# Packing Two Helices Against a PAS Domain

The target is a PAS domain-containing protein from Gammaproteobacteria; PAS domains commonly serve as sensory modules. The binder is a small helical protein that lays two helices across the target's strands. The chemical problem is a mixed surface: greasy side chains lie beside serines, exposed backbone and charged residues of both signs. A binder must cover the grease without leaving the polar groups unanswered.

Every structure here is a computed model, and every verdict on binding is a prediction drawn from how the modelled interface looks, not a laboratory measurement.

Target sequence: MNALDRSMAIVELGLDGKVIRANDNFLRIMGYRAEQILGVAHSDLCPTALVRSSAYNEFWGRLRAGEFVSGTFQRIGADGRKVWLEASYSPVMDEQGKVCKVVKFALDVTQKVLQDAEANSKLNALD

Starting binder sequence: MDLDEIESIAKNLIRNFKKYRDNLFRLFFMGKIVKFLLRSVREIRERDGDDERARKVEKALKELLKRVERALRDGNFEFAKSSQ

The two are predicted to dock like this:
Amino acid sequence: MNALDRSMAIVELGLDGKVIRANDNFLRIMGYRAEQILGVAHSDLCPTALVRSSAYNEFWGRLRAGEFVSGTFQRIGADGRKVWLEASYSPVMDEQGKVCKVVKFALDVTQKVLQDAEANSKLNALD
Amino acid sequence: MDLDEIESIAKNLIRNFKKYRDNLFRLFFMGKIVKFLLRSVREIRERDGDDERARKVEKALKELLKRVERALRDGNFEFAKSSQ
């Protein structure tokens, strides 16, 4: 495994929203051990307010319909810490053209997001 | 990762290239994904021998990587808004 693979999180998600597989980068970024990842729902990785919103249902509706989704997302690690991910969710089709799972690629951009927020706060300060 | 997955993801990236083209970080991120997929398909070809489908998928990924690298080299990136 080369250095490029080691920096990128890769997650396979079932259409029921549960993690099927995750690589070591995802586990490290999110603070899970390999034995903990079984049974984790994607909703467990998201802020509660988002999970309760219609936007979350629409997000999964888009993925189940085969729509590629990307963006910068706030996620919640195993110990409740906030993590920011730049992520691409790619639906995977079976032989019949039906969506059967979703593959997520992600980079941890938490420091970038925090640094940008700090820089913006300093620019907005009057002194 | 199997060939069906790699092909599905490659098609999605190709179809959505325009969403990445004008954002330096996102374009770099696409490059990382494409390089990962290229290694994956090459491993399949090494393990399973030559297969026309795997060869076509690899060729498409190489072409996509060239598009990404060209966009990174030639792109005129400014601070872009995060929205699509």

In the starting model, helix 1 of the binder runs along the target's Phe68, Ser90, Val92 and Phe105. Its Ser8 hydrogen-bonds to the backbone of the target's Met93, and its Glu5 forms a salt bridge with the target's Lys101. Helix 2 covers the target's Met8, Phe105 and Leu107, largely through Phe29, Ile33 and Phe36, while Arg26 pairs with the target's Glu86. Mutations below are always in the binder. The incumbent is the best design so far, and each round is judged against it.

## Helix 1 and helix 2 against the strands

Round 1 combines S8D and N16H on helix 1 with R26I and L37G on helix 2. Predicted binding is far weaker, and the starting design remains the incumbent. Before the change, Ser8 touches the target's Val92 and Met93, Asn16 packs against Phe68, Arg26 pairs with Glu86, and Leu37 only grazes Phe105. The mutant's pose is too uncertain to say what replaces these contacts. One likely contributor is R26I, since isoleucine has no charge to offer Glu86, but the four changes cannot be separated.

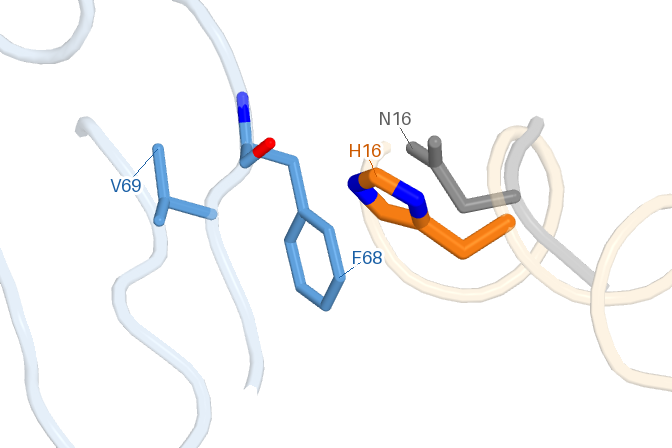
N16H, laid onto the earlier design's pose, near the target's Phe68 and Val69; the old side chain is gray, the new one orange and the target's residues blue. The close-ups each come from a single predicted structure, whose polar contacts are dashed; the text counts only contacts that most of the models share.

Round 2 tests I9L on helix 1 with F25Y, K35F and R39I on helix 2. The combination is predicted to bind far worse, so the incumbent stays. Leu9 keeps the target's Val103 and Phe105 but trades Ser90 for Val92. Tyr25 still packs on Glu86, exchanging Val109 for Lys112. Phe35 gains a contact with Leu4, residue 39 has no steady contact either way, and the binder's Phe36 lets go of Met8. These modest exchanges do not explain so large a drop.

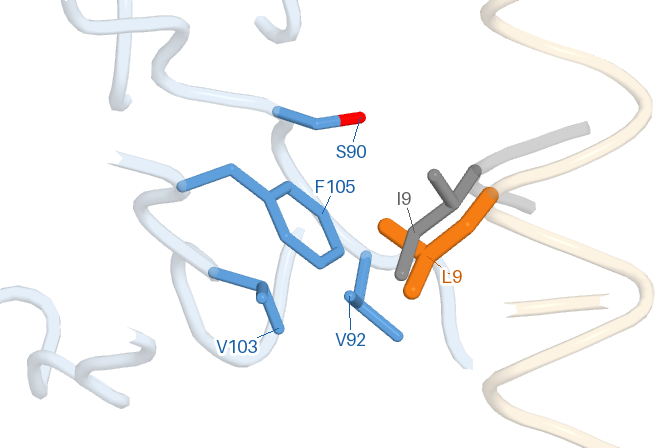
I9L beside the target's Ser90, Val92, Val103 and Phe105.

Round 3 brings S8E on helix 1, I33L and L37I on helix 2, and Q84F in the loop at the chain's end. Computed binding goes down by a large margin; the incumbent is kept. Glu8 hovers near the target's Pro91, Val92 and Met93 without the hydrogen bond that Ser8 made. Leu33 adds Met8 to Phe105, Ile37 settles on Phe105, and residue 84 touches nothing before or after. Elsewhere, Ile9 loses Ser90 and Val103, and Tyr20 loses its hydrogen bond to Ser88. The lost polar contacts on helix 1 may outweigh the added grease on helix 2.

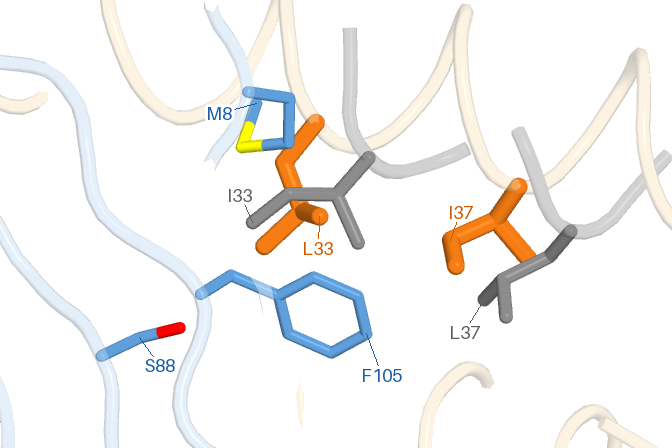
I33L and L37I near the target's Met8, Ser88 and Phe105.

## The Met93 edge and the rim near Leu4

Round 4 makes one change, S8Q, near the start of helix 1. Predicted binding is stronger, and this design becomes the incumbent. Gln8 keeps the side-chain hydrogen bond to the backbone of the target's Met93 and the packing on Val92, and it now packs on Met93 too. A plausible reading is that glutamine is long enough to cover more surface while staying polar enough to hold the hydrogen bond.

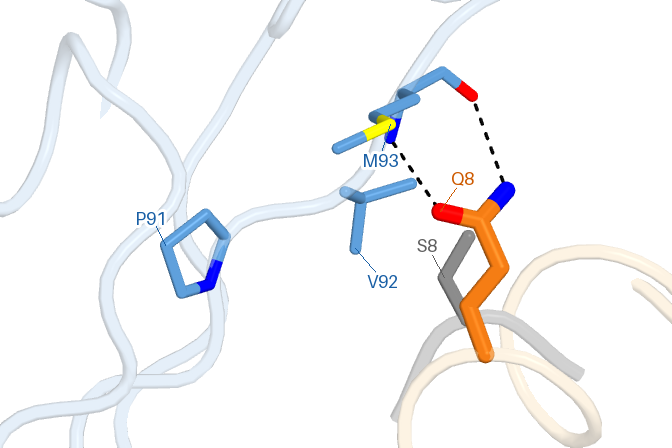
S8Q at the target's Pro91, Val92 and Met93.

Round 5 makes the single change K32E on helix 2. Predicted binding is about the same, and the incumbent stays. Lys32 had hydrogen-bonded to the target's Ser7 and the backbone of Leu4, and packed on Leu107; Glu32 merely skirts Arg6, Met8 and Leu107. Meanwhile the binder's Met1 reaches Phe105, Phe28 reaches Leu4 and Phe29 reaches Met8, though Phe36 gives up Asp5 and Met8. The new greasy contacts may roughly repay the lost polar ones.

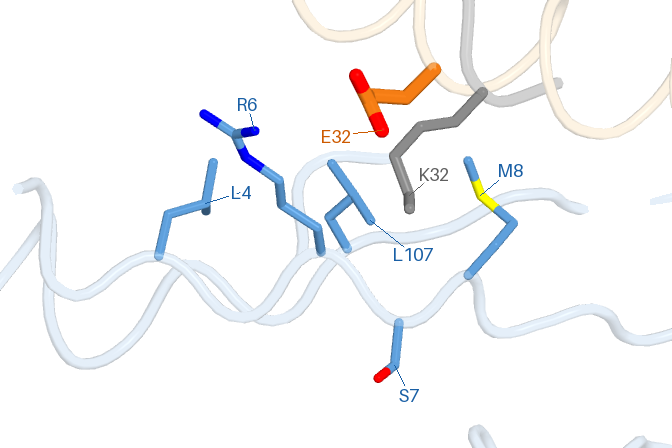
K32E near the target's Leu4, Arg6, Ser7, Met8 and Leu107.

## Greasy positions 9 and 36

Round 6 trims helix 1 with I9V alone. Computed binding barely moves, so the incumbent holds its place. Val9 still packs on the target's Ser90 and Phe105 but no longer on Val103, and the binder's Phe36 drops Asp5. Valine is smaller yet still hydrophobic, which may be enough for this spot.

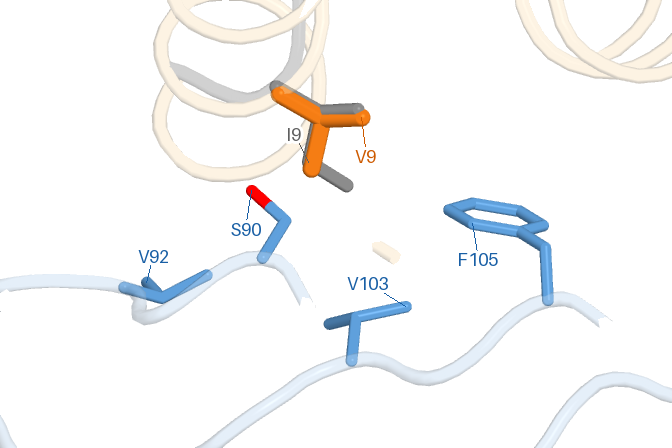
I9V with the target's Ser90, Val92, Val103 and Phe105.

Round 7 replaces an aromatic residue on helix 2 with F36I. Predicted binding is level with before, and the incumbent is unchanged. Ile36 keeps the target's Asp5 and Met8 but gives up Ile10 and Phe105, as expected of a smaller side chain. The binder's Phe29 picks up Met8, while Tyr20 loses its hydrogen bond to Ser88.

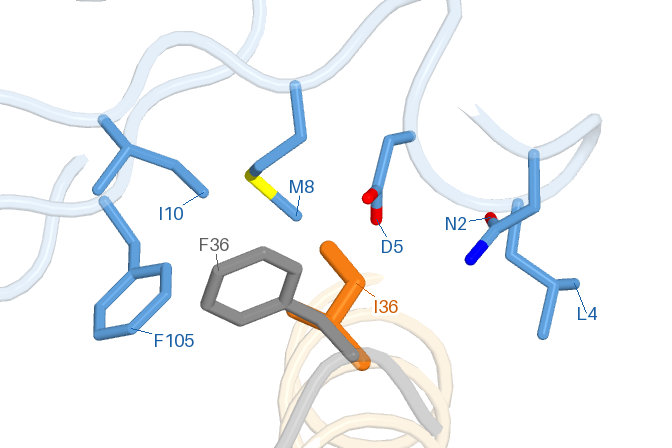
F36I near the target's Asn2, Leu4, Asp5, Met8, Ile10 and Phe105.

Round 8 joins K19N and Y20N, late in helix 1, to K32M and R39A on helix 2. The result is predicted to bind worse; the incumbent stays. Tyr20 had packed on the target's Phe68 and hydrogen-bonded to Ser88, and Asn20 does neither. Asn19 leaves the edge of Phe68 and Ser70. Met32 exchanges its polar contacts at Leu4 and Ser7 for packing on Met8 and Leu107, and Ala39 only grazes Asn2. Losing Tyr20's aromatic ring beside Phe68 is a reasonable suspect, though no single change is isolated.

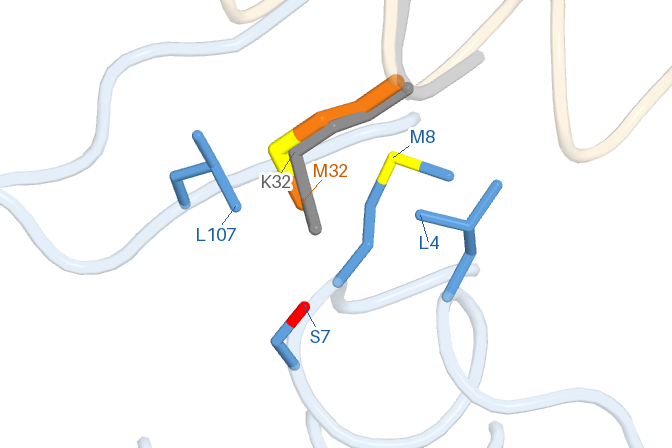
K32M near the target's Leu4, Ser7, Met8 and Leu107.

## The middle of helix 2

Round 9 changes helix 2 at four places: L24Q, F29L, K32E and F36Y. Predicted binding is stronger, and the combination becomes the new incumbent. Leu29 keeps all the contacts Phe29 made, with the target's Glu86, Ala87, Phe105, Ala106 and Leu107, and adds Met8 and Ser88. Tyr36 keeps Met8, Ile10 and Phe105 but not Asp5. Glu32 again only skims Arg6 and Met8, and residue 24 touches nothing steadily. The binder's Phe25 gains Leu4, and Tyr20 swaps its hydrogen bond to Ser88 for packing on Ser70; Lys19 now sits near the like-charged Arg62. Leu29's closer fit may help, but credit belongs to the set. K32E alone, in round 5, made no clear difference.

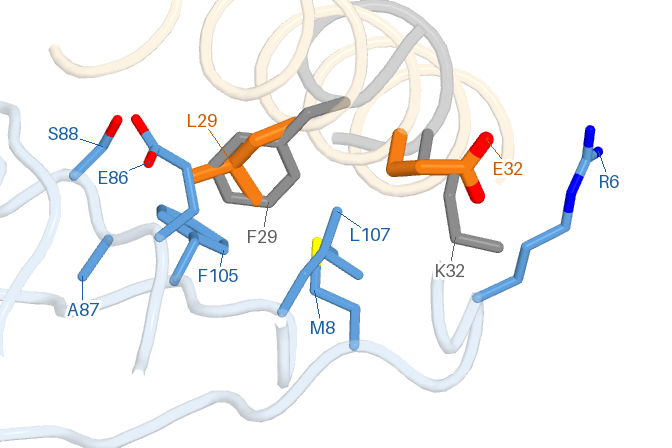
F29L and K32E among the target's Arg6, Met8, Glu86, Ala87, Ser88, Phe105 and Leu107.

Round 10 mixes Q8Y on helix 1 with F25Y, F28K and L29M on helix 2. Predicted binding is far weaker, leaving the incumbent in place. Tyr8 packs on the target's Pro91, Val92 and Met93 but loses the hydrogen bond to Met93. Tyr25 retains only Glu86, without Leu4 and Lys112. Met29 gives up Met8 and Ser88. Phe28 had covered Leu4, Arg6 and Leu107, whereas Lys28 has no steady contact; a positive charge is a poor substitute for grease there, especially near Arg6. Arg26 also loses Gly71. The blame cannot be divided further.

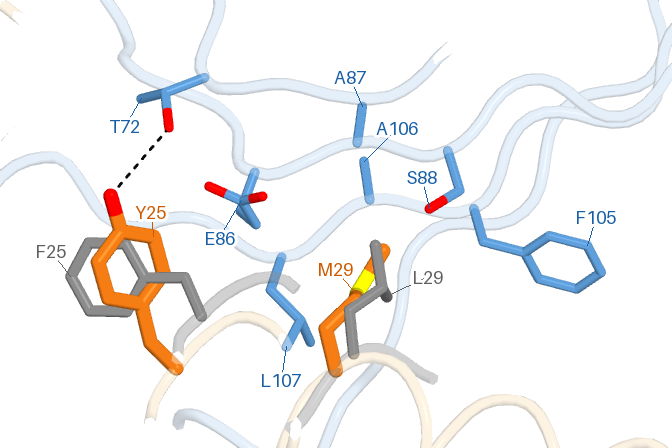
L29M and F25Y near the target's Thr72, Glu86, Ala87, Ser88, Phe105, Ala106 and Leu107.

## The charged contacts at Lys101 and Glu86

Round 11 sets E5F on helix 1 beside F25Y, E32P and I33V on helix 2. Computed binding goes down, and the incumbent stays. Phe5 packs on the target's Val92, Cys100 and Lys101, relieving the like-charge approach to Glu12 but giving up the salt bridge with Lys101. Tyr25 loses Leu4 but gains Val109 and a hydrogen bond to Asp116. Pro32 packs on Leu4 and Met8, and Val33 adds Met8. On helix 1, Ile9 gains Val92, while Asn12 loses its hydrogen bonds to Ser90 and the backbone of Pro91, and Asn16 leaves Phe68. The lost polar contacts on helix 1 may tip the balance.

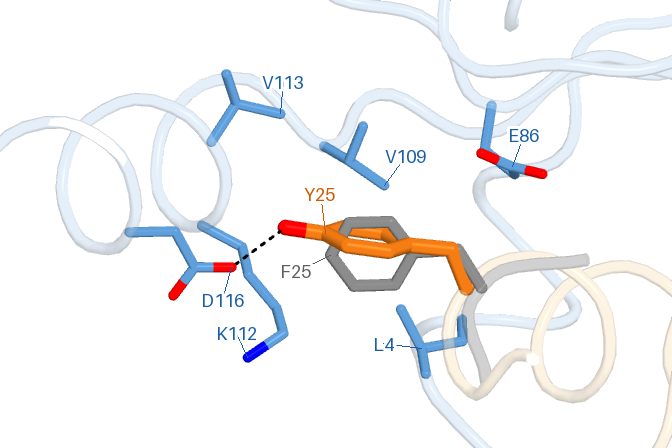
F25Y beside the target's Leu4, Glu86, Val109, Lys112, Val113 and Asp116.

Round 12 pairs E5F and N16L on helix 1 with F25R and R26M on helix 2. This set is predicted to bind far worse, so the incumbent is retained. Arg25 takes over the salt bridge to the target's Glu86 that Met26 cannot make, but it abandons Leu4 and Lys112. Met26 still packs on Glu86 and Gly71, and on Ser70 as well. Leu16 stays on Phe68, where Arg15 joins it and Leu13 leaves. Phe5 packs on Val92 and Val103, while Ile9 loses Ser90 and Val103. The charge toward Glu86 is replaced but the one toward Lys101 is not, which may be part of the cost.

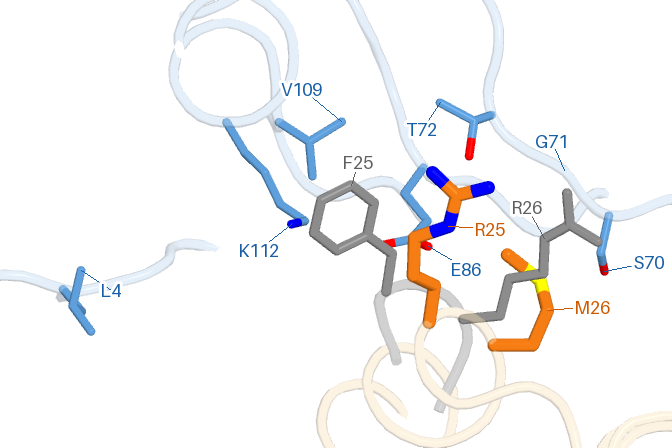
R26M and F25R near the target's Leu4, Ser70, Gly71, Thr72, Glu86, Val109 and Lys112.

Round 13 combines K18Q on helix 1, L29N and I33V on helix 2, and the loop change F79M. Predicted binding is essentially unchanged, and the incumbent remains. Asn29 replaces Leu29's broad packing with side-chain hydrogen bonds to the target's Ser88 and to the backbone of Glu86 and Phe105. Val33 packs on Met8 as well as Phe105. Positions 18 and 79 touch nothing steadily. The binder's Met1 reaches Phe105, Arg26 hydrogen-bonds to Thr72 and Glu32 packs on Leu107, while Tyr36 loses Met8. New polar contacts may offset the lost grease.

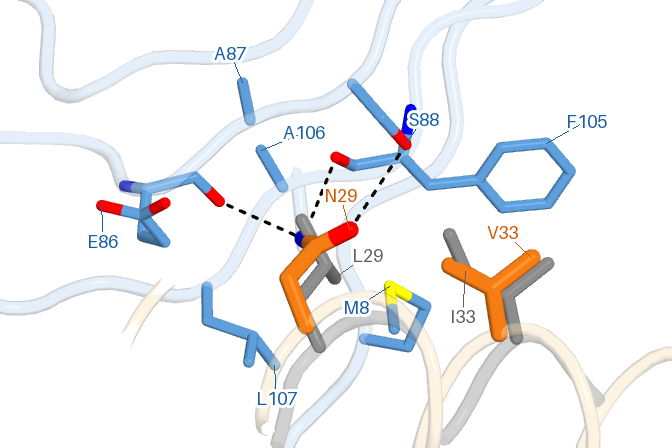
L29N and I33V near the target's Met8, Glu86, Ala87, Ser88, Phe105, Ala106 and Leu107.

Round 14 alters helix 1 with E5L and Q8V, and helix 2 with R26H and F28W. Predicted binding is weaker; the incumbent stands. Leu5 packs on the target's Val103 but loses the salt bridge to Lys101. Val8 keeps Val92 and loses Met93 altogether. His26 holds Gly71 and hydrogen-bonds to Glu86, without the salt bridge. Trp28 keeps Leu107 and gains Val109, but leaves Leu4 and Arg6. Met1 gains Phe105, Lys19 gains a salt bridge with Glu67 and Glu32 gains Leu107; Ile9 loses Ser90 and Val103, and Asn12 its hydrogen bond to Ser90. Val8's inability to hydrogen-bond through its side chain is one probable cost among several.

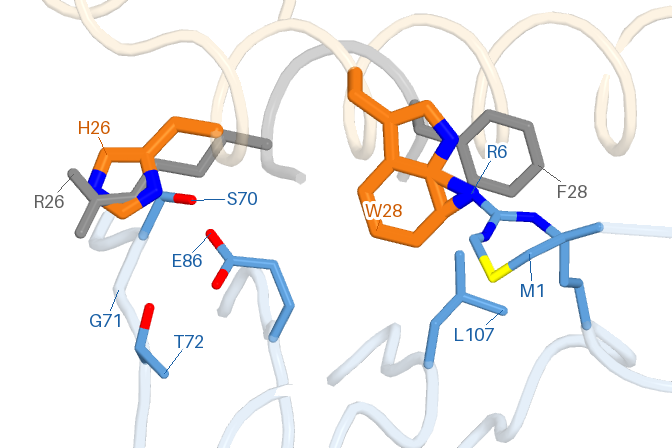
R26H and F28W near the target's Met1, Arg6, Ser70, Gly71, Thr72, Glu86 and Leu107.

Round 15 takes E5M on helix 1, R26F and L29I on helix 2, and F79L in the loop. The design is predicted to bind worse, and the incumbent stays. Met5 packs on the target's Val92, Lys101 and Val103, and Phe26 moves to Phe68 and Ser70. Ile29 keeps Glu86, Ala87, Ala106 and Leu107 but loses Met8, Ser88 and Phe105. Residue 79 remains out of contact. Asn12, Tyr20 and Phe25 each lose a contact, with Phe68, Ser70 and Leu4 respectively. Both salt bridges, to Lys101 and Glu86, vanish together, a likely but unproven cause.

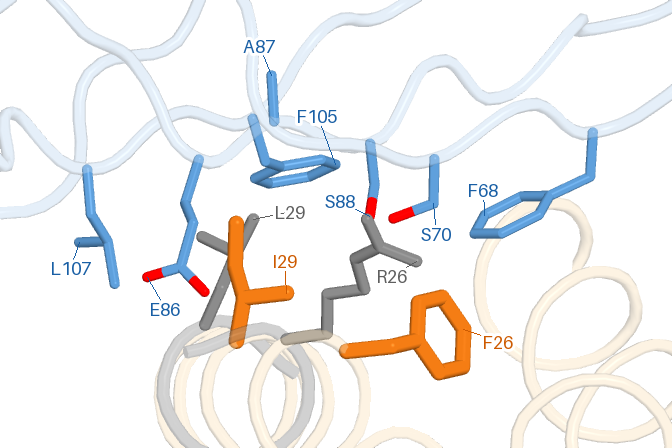
L29I and R26F near the target's Phe68, Ser70, Glu86, Ala87, Ser88, Phe105 and Leu107.

## Positions 30 and 29 on helix 2

Round 16 makes one change, M30R. Computed binding goes down, so the incumbent is kept. Met30 has no steady contact, whereas Arg30 hydrogen-bonds to the target's Ser70. Over on helix 1, however, Gln8 loses Val92, Ile9 loses Val103 and Asn12 loses its hydrogen bond to Ser90, though Met1 gains Val103. The larger, charged side chain may disturb the helix packing more than its one hydrogen bond repays.

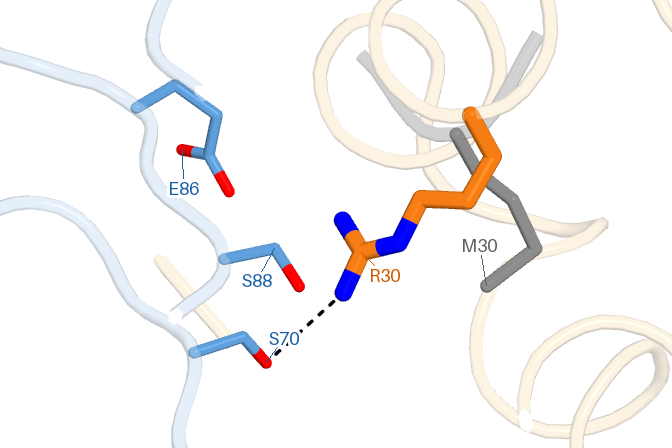
M30R near the target's Ser70, Glu86 and Ser88.

Round 17 tests L29I by itself. Predicted binding is weaker, and the incumbent remains. Ile29 packs only on the target's Glu86 and Leu107, losing Met8, Ala87, Ser88, Phe105 and Ala106. Elsewhere the binder's Met1 gains Phe105 and Phe28 gains the target's Met1, while Tyr36 loses Met8 and Lys19 moves away from Arg62. Leucine and isoleucine are equally greasy, so the difference probably lies in shape.

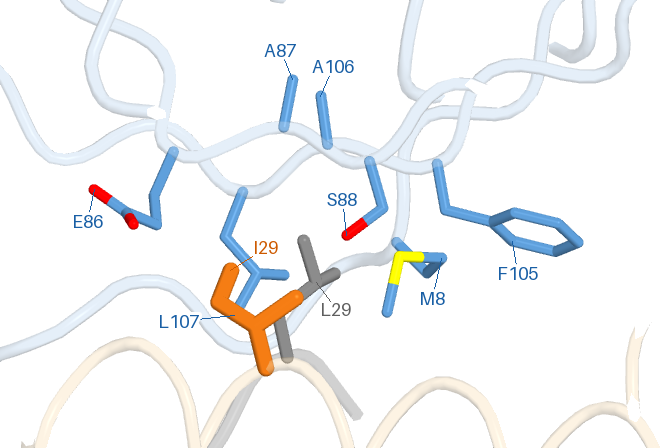
L29I near the target's Met8, Glu86, Ala87, Ser88, Phe105, Ala106 and Leu107.

Round 18 unites Q8N on helix 1 with L29Q, I33L and Y36M on helix 2. Predicted binding is far weaker, and the incumbent is not replaced. The modelled pose itself shifts. Asn8 keeps the hydrogen bond to the target's Met93 backbone but loses the packing around it. Gln29 now packs on Phe68 and Ser70 and hydrogen-bonds to Ser70. Leu33 reaches Phe68, Ser88 and Ser90 besides Phe105, and Met36 touches Met8, Glu86, Ala87, Ser88 and Phe105. With the binder resettled, a position-by-position explanation would be unsafe.

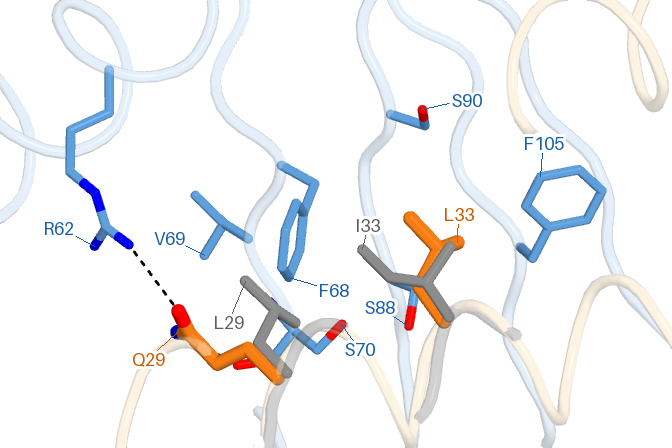
L29Q and I33L, with the old binder laid onto the new pose, near the target's Arg62, Phe68, Val69, Ser70, Ser88, Ser90 and Phe105.

## The assembled interface

The overall best is the round 9 design, which carries S8Q, L24Q, F29L, K32E and F36Y. It is predicted to bind far better than the starting design, with a confidently modelled interface.

Final binder sequence: MDLDEIEQIAKNLIRNFKKYRDNQFRLFLMGEIVKYLLRSVREIRERDGDDERARKVEKALKELLKRVERALRDGNFEFAKSSQ

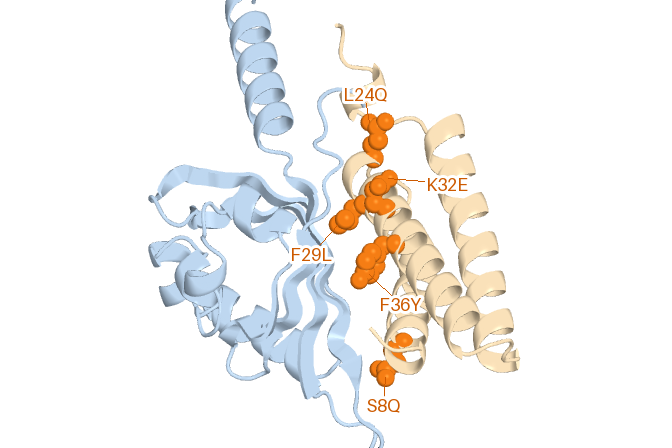
The whole final complex, with the target pale blue, the binder pale orange and the side chains that differ from the start shown as orange spheres.

## What this target wants from a binder

The clearest lessons come from single mutations. At position 8, the predictions favor a polar side chain long enough to hydrogen-bond to the target's Met93 backbone and pack around it: glutamine improves on serine. Aspartate, glutamate, tyrosine, valine and asparagine appear only in weaker combinations, so their own effects stay open. At position 29, over the target's Glu86 to Ser88 and Phe105 to Leu107, leucine is favored over isoleucine. Asparagine is tolerated in one combination, so grease is not the only answer there. Position 30 is better left as methionine than made arginine.

Other positions are more forgiving. Valine does as well as isoleucine at position 9, and before round 9, isoleucine did as well as phenylalanine at position 36; tyrosine at 36 belongs to the best design. Position 32 accepts lysine or glutamate with little predicted difference.

The charged pairs call for more caution. Every design that replaces Glu5, facing the target's Lys101, or Arg26, facing its Glu86, is predicted to bind worse, but always alongside other changes. Keeping both charges is the prudent choice, not a proven rule. The same holds for the aromatic residues at 20, 25 and 28, near the target's Phe68, Glu86 and Leu4, and for Asn16 on Phe68: all their replacements sit in weaker combinations.

Overall, the predictions favor greasy side chains that fit closely along helix 2, polar reach at the Met93 edge, and charges matched to Lys101 and Glu86. They advise against trading those matched charges for more grease, and against judging a mutation by its own new contact while ignoring what shifts elsewhere.